Scientist: The target is a Rid family hydrolase from Dialister, with this sequence: MSEIQFKNGNGRFSEAVIHSGIIYTSGIVGDTPGADASLQTKEILAHFDRILAENHSDRKHILDLTVIIPDIRKNVNVVGDIINAWVNQDALPARFTYQGLLVSPLWNVEISMRAAQKS

The starting binder is this nanobody: QVQLVESGGGLVQAGGSLRLACIASGRTSSLDFMAWFRQAPGKEREFVAAIRLSDGSTYYGESVKGRFTISRDNAKNTVYLQMNRLKPEDTAVYFCAAFKLLGKGPPNREVEAFWGQGTQVTVSS

Predicted structure:
């Protein structure tokens, strides 16, 4: 049983936790409050690229994505299309997408990720 | 503790231009973004443009990309929205906003938002 690593905490929770070669991210929101779901999705995926690179992983090792969209009927297609363009086509992760309210109404999407570290 | 005052709204014919300004006062040094939103009657508030105050990066809604430009004057705490090739669909109340991202670290961030009173833009056909 490997030790548990807690990454980039903010005093309330970690950005990611690593255990047994698996990266578990927090829910990640975008950087630009109030921006369209398109921009916020791109911002989140850039954070995932950073988190993967920092923790010896890449887009080929993503296990799942959980996607929360406050207005799913308005935004699911644009969010989905951006994720689909970003993921590795030979290693499509599991995905769960649903509607839910987020911590601020200025966030239009939140995504969490689990990924395996490279062996 | 941030006050935002918009100006520059008015009536303009389709194809024309307007320049909106937003003057921020108060405790502005802690702000992370300034932005423009708009709201047409019976519609939800729509994102128009934002500028990140740390590095000047700019962001646009799809309906205005290529026609509108957000900029700032760092010496005066003023943010501008240059609106070109205006269409009747651009008719709305335009609101200035400023955002402070709360907390240290990356995920699930709360936002402190400050809003102006809005300025009317009307584009006639």
């Amino acid at each position: 049983m490997s030790e548990i690593q807690f990454k980039n905490g903010n005093g309330r929770f970690s950005e990611a936790v690593i255990h047994s070669g698996i990266i578990y991210t927090s829910g990640i929101v975008g950087d630009t409050p109030g921006a369209d779901a398109s921009l916020q999705t791109k911002e989140i995926l850039a954070h995932f690229d950073r988190i993967l690179a920092e923790n010896h992983s890449d887009r080929k090792h993503i296990l799942d994505l959980t996607v929360i969209i406050p207005d799913i009927r308005k935004n699911v297609n644009v969010v989905g299309d951006i994720i689909n363009a970003w993921v590795n086509q030979d290693a499509l992760p599991a995905r769960f997408t649903y509607q839910g309210l987020l911590v601020s109404p200025l966030w239009n999407v939140e995504i969490s990720m689990r990924a395996a570290q490279k062996s | 503790q941030v006050q935002l005052v918009e100006s520059g709204g008015g009536l303009v014919q389709a194809g024309g231009s307007l320049r909106l300004a937003c003057i921020a006062s108060g405790r502005t040094s802690s702000l992370d973004f300034m932005a423009w939103f708009r709201q047409a009657p019976g519609k939800e508030r729509e994102f128009v443009a934002a500028i990140r105050l740390s590095d000047g990066s700019t962001y646009y809604g799809e309906s205005v990309k290529g026609r509108f430009t957000i900029s700032r004057d760092n010496a005066k705490n003023t943010v501008y929205l240059q609106m070109n090739r205006l269409k009747p669909e651009d008719t709305a109340v335009y609101f200035c906003a400023a955002f402070k991202l709360l907390g240290k670290g990356p995920p699930n961030r709360e936002v402190e938002a400050f809003w102006g009173q809005g300025t009317q833009v009307t584009v006639s056909s």

How does it sit?

Colleague: Its CDR3 loop supplies most contacts. Binder residues 106 to 108 lie along target F13, E15 and S26 to I28, while binder F99, L101 and V111 gather around target P33. Binder F33, F37, F47 and Y59 cover the target from D31 to L39. Numbering is sequential along each chain, without an antibody scheme. All structures and outcomes here are computed predictions, not laboratory measurements.

Scientist: What about R to H at position 52 with F to W at position 99?

Colleague: Binder R52 grazes target D31, and binder F99 rests on target P33 and L106. Predicted affinity decreases sharply. No reliable pose emerges, so neither mutation can be singled out.

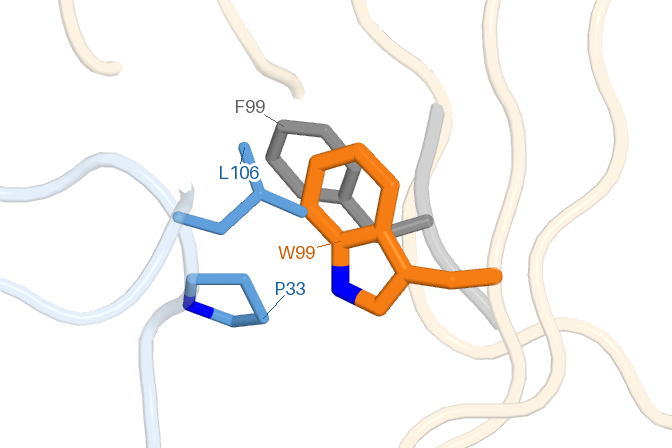
F to W at position 99 beside target P33 and L106, with the old side chain gray, the new one orange and target residues blue. Dashes in these pictures mark polar contacts in a single prediction; the discussion ignores those that don't recur across predictions.

Scientist: And L to W at position 101 with V to T at position 111?

Colleague: Both old residues touch target P33 and W107, and the valine also meets target S104 and L106. The pair is predicted to be very damaging. The pose is uncertain, though added bulk or polarity could disturb this largely nonpolar cluster.

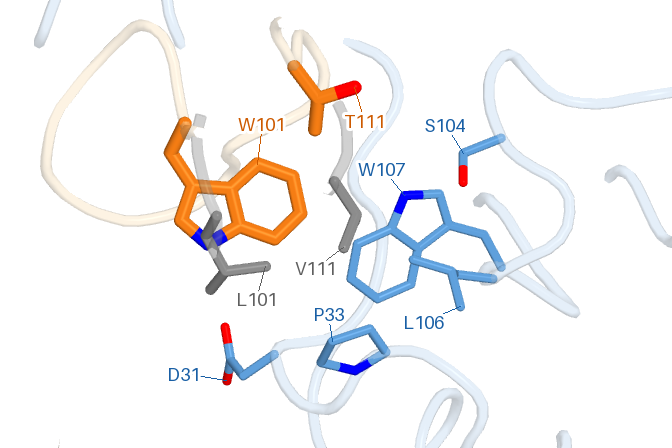
L to W at position 101 and V to T at position 111, with target P33, S104, L106 and W107.

Scientist: Suppose we take K to L at position 104 and V to D at position 111?

Colleague: Binder K104 only brushes target N10, while V111 sits in that cluster. Predicted affinity falls steeply. The nanobody shifts pose, with L104 just reaching target F13 and D111 just reaching target V103. A charge in a nonpolar site is a plausible cause, but it isn't isolated.

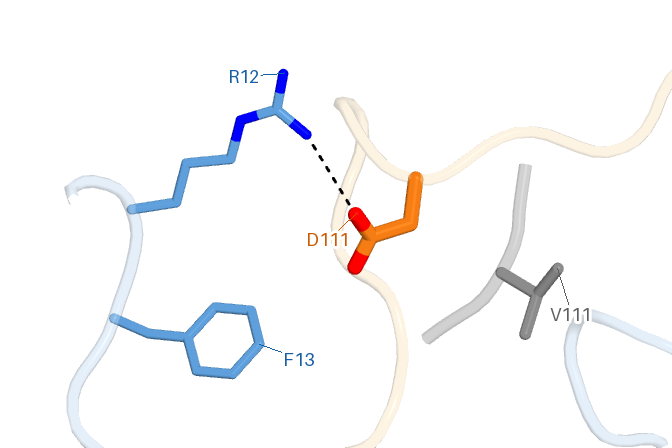
V to D at position 111 near target R12 and F13, with the old binder overlaid on the new pose.

Scientist: What of G to N at position 103 with N to H at position 108?

Colleague: Binder G103 has no steady partner. Binder N108 touches target F13 and V103 and makes a backbone hydrogen bond with target G27. Predicted affinity increases, making this the running best. H108 keeps the F13 and G27 contacts and hydrogen bonds to target E110, while N103 skims target N10 and F13. Binder P106 moves from target E15 to I28 and bonds to the backbone of target V29, and binder R109 forms a salt bridge with target D31. The loop may be better anchored, though the mutations share the credit.

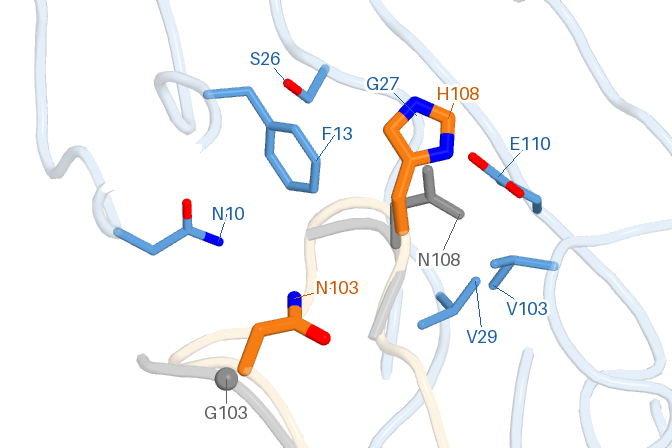
N to H at position 108 and G to N at position 103, with target N10, F13, G27 and E110.

Scientist: From there, H to W at position 108?

Colleague: That replaces the histidine touching target F13, G27 and E110, and is predicted to be severely damaging. W108 makes only glancing contact with target V29 and W107, and the contacts just gained by binder P106 and R109 vanish. The double ring is probably too large to sit there.

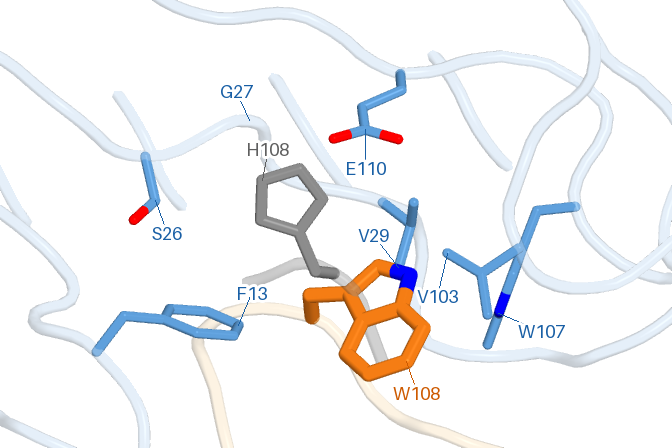
H to W at position 108, with target F13, G27, V29, W107 and E110.

Scientist: How about R to L at position 52 with H to Y at position 108?

Colleague: Binder R52 has no stable contact in the running best, and H108 has those same partners. There is a large decrease in predicted affinity. Without a trustworthy pose, contacts can't say which mutation matters.

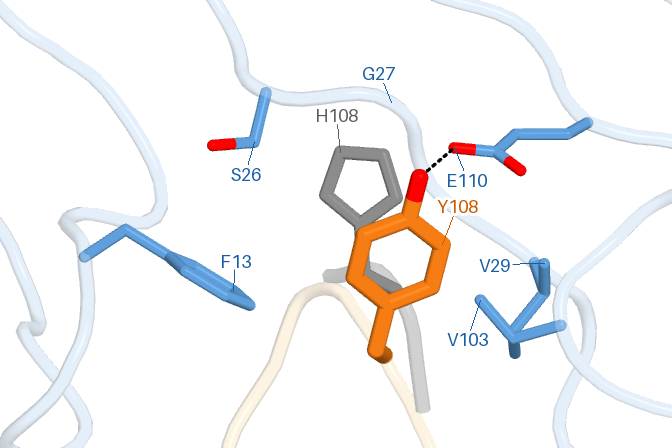
H to Y at position 108, with target F13, G27, V103 and E110.

Scientist: And F to Y at position 99 alone?

Colleague: The phenylalanine lies against target P33 and L106. Adding a hydroxyl is predicted to be highly damaging. Y99 keeps both contacts, but binder L101 and V111 lose target P33, suggesting that the polar group unsettles its neighbours' packing.

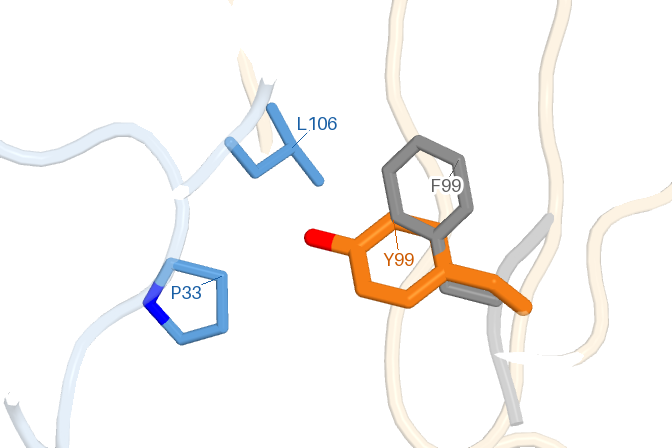
F to Y at position 99 by target P33 and L106, with the old binder overlaid on the new pose.

Scientist: What does L to I at position 101 with P to N at position 106 do?

Colleague: Binder L101 touches target P33, and binder P106 meets target I28, H47 and the V29 backbone. Predicted affinity decreases. I101 retains P33, but N106 hydrogen bonds to target E15, and binder H108 loses target F13, G27 and E110. Proline's rigidity may have held the loop in shape, though the isoleucine could contribute.

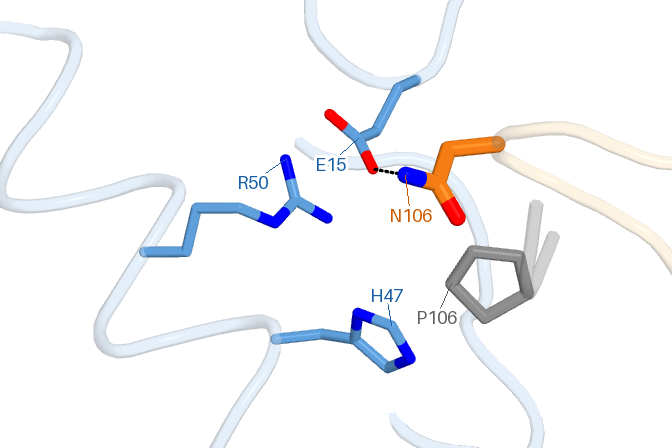
P to N at position 106 near target E15, H47 and R50, with the old binder overlaid on the new pose.

Scientist: Then P to S at position 107 with H to Y at position 108?

Colleague: Binder P107 contacts target F13, E15, S26 and I28, beside the histidine on target F13, G27 and E110. This step is predicted to be tolerated, with little change, so the running best stays. S107 keeps only F13, and Y108 lies against target R12, F13 and V103, perhaps offsetting the lost hydrogen bonds. That casts suspicion on position 52 in the earlier tyrosine pair, although serine may help tyrosine fit here.

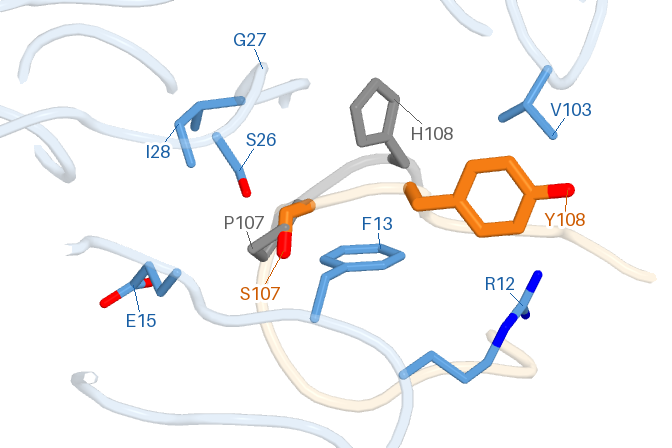
P to S at position 107 and H to Y at position 108, with target R12, F13, E15 and V103.

Scientist: Over in CDR2, Y to V at position 59?

Colleague: The tyrosine leans on target T32 and L39. The mutation is predicted to be advantageous and joins the running best. V59 keeps both contacts, while binder H108 gains packing against target G27 and binder R109 loses its salt bridge. A smaller side chain may let this edge settle more easily.

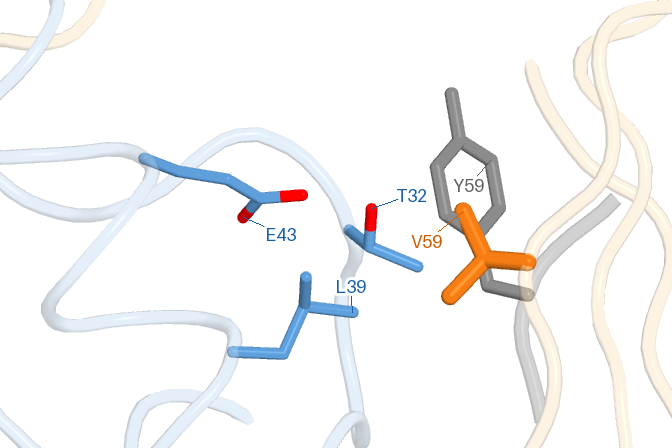
Y to V at position 59, with target T32, L39 and E43.

Scientist: What about P to H at position 106 with A to M at position 113?

Colleague: The proline meets target I28, V29 and H47, and the alanine scarcely reaches target L106. Predicted affinity drops greatly. H106 keeps only H47, M113 contacts L106, and binder R109 gains bonds to target G27 and E110. However, binder H108 trades target F13 and its G27 backbone bond for W107, and binder F33 loses target D31. The new contacts apparently don't repay the loop's rearrangement.

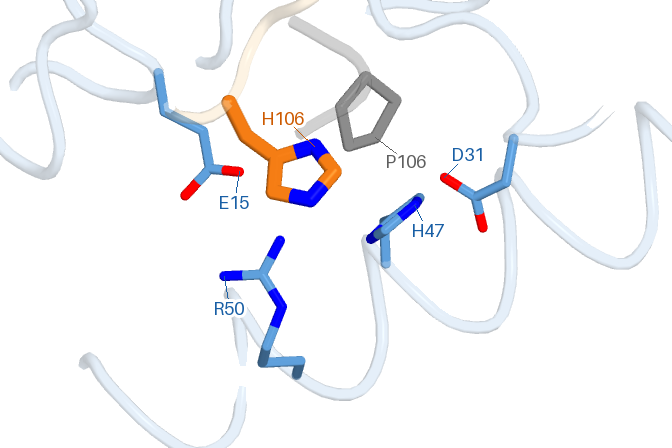
P to H at position 106 near target E15, D31, H47 and R50, with the old binder overlaid on the new pose.

Scientist: And V to D at position 59?

Colleague: The valine touches target T32 and L39. Predicted affinity decreases. D59 keeps only L39 and sits near target E43, where like charges probably repel. Binder H108 also loses its packing against target G27.

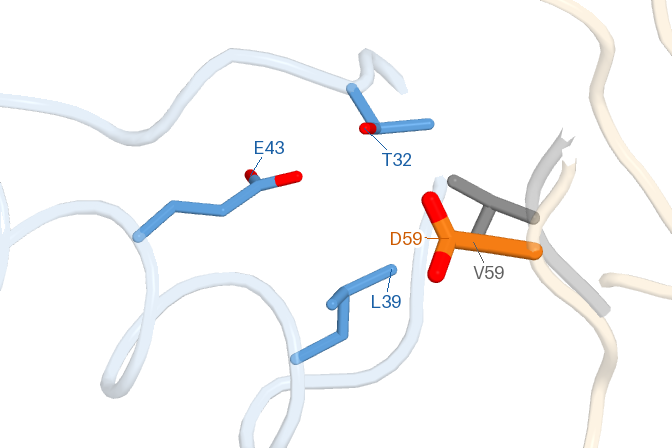
V to D at position 59, with target T32, L39 and E43.

Scientist: How does R to Y at position 52 fare?

Colleague: The arginine only grazes target D31. Replacing it is predicted to be very damaging. Y52 lightly touches target D31 and T32, while binder F33 loses T32 and binder H108 loses its packing on target G27. Such faint direct contacts explain little, but arginine may offer favorable charge near D31 or support neighbouring loops.

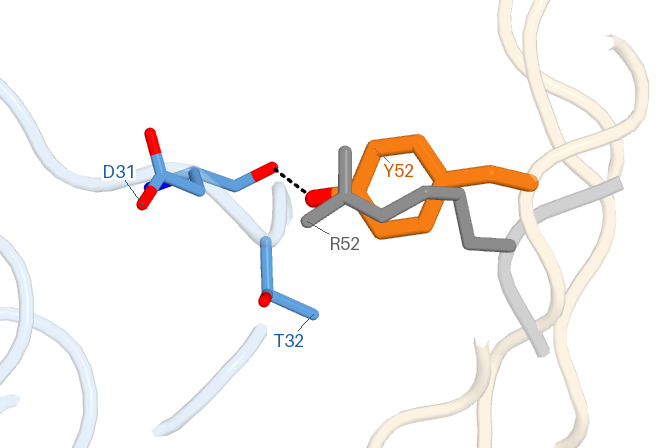
R to Y at position 52, with target D31 and T32.

Scientist: And V to N at position 59?

Colleague: Again the valine starts against target T32 and L39. Predicted affinity is about unchanged, and the running best keeps valine. N59 touches only L39, as aspartate does, which suggests that aspartate's problem is charge rather than polarity.

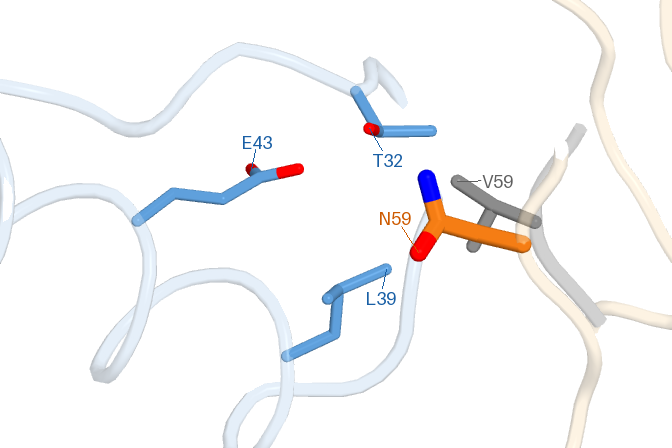
V to N at position 59, with target T32, L39 and E43.

Scientist: What about F to K at position 33 with P to A at position 107?

Colleague: Binder F33, in CDR1, covers target D31, T32 and P33, and the proline meets target F13, E15, S26 and I28. Predicted affinity increases, and both mutations are kept. K33 hydrogen bonds to the D31 backbone, A107 retains only F13, and binder F47 shifts from target G34 to L39. The hydrogen bond may outweigh the lost packing, but neither mutation is tested alone.

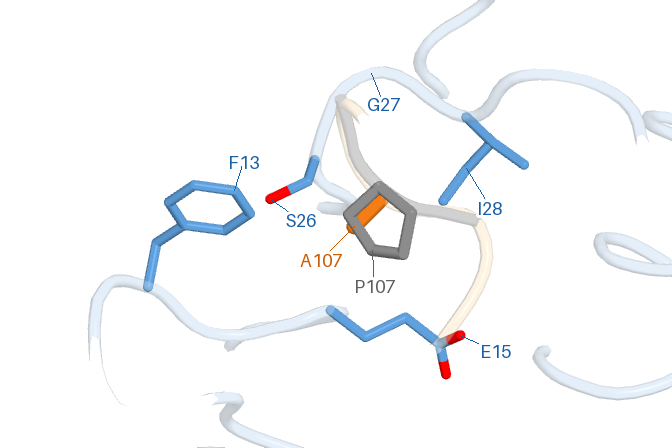
P to A at position 107, with target F13, E15, S26 and I28.

Scientist: Which design comes out best overall?

Colleague: That one, carrying K33, V59, N103, A107 and H108. Its predicted affinity is far above the start's, and its interface is confidently modelled. Its sequence is: QVQLVESGGGLVQAGGSLRLACIASGRTSSLDKMAWFRQAPGKEREFVAAIRLSDGSTVYGESVKGRFTISRDNAKNTVYLQMNRLKPEDTAVYFCAAFKLLNKGPAHREVEAFWGQGTQVTVSS

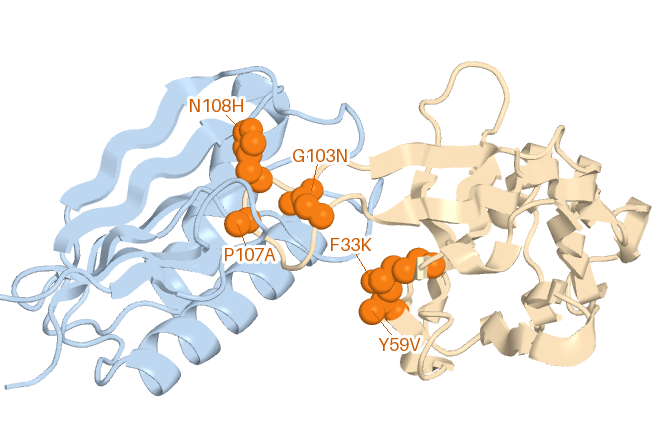
The whole final complex, with the target pale blue, the binder pale orange and side chains that differ from the start as orange spheres.

Scientist: So what does this target want from a binder?

Colleague: The predictions favor nonpolar binder residues F99, L101 and V111 around target P33, L106 and W107. They also favor a CDR3 backbone bonded to target V29 and G27, with proline at 106 and a histidine at 108 reaching target F13 and E110. Position 107 seems to accept small side chains. Elsewhere they favor arginine at 52, a small uncharged residue at 59 and, alongside A107, lysine at 33. Salt bridges from binder E44 and E110 to target K74 and R12, respectively, round out the modelled interface. They disfavor extra bulk or polarity in the nonpolar cluster, tryptophan at 108 and negative charge beside target E43.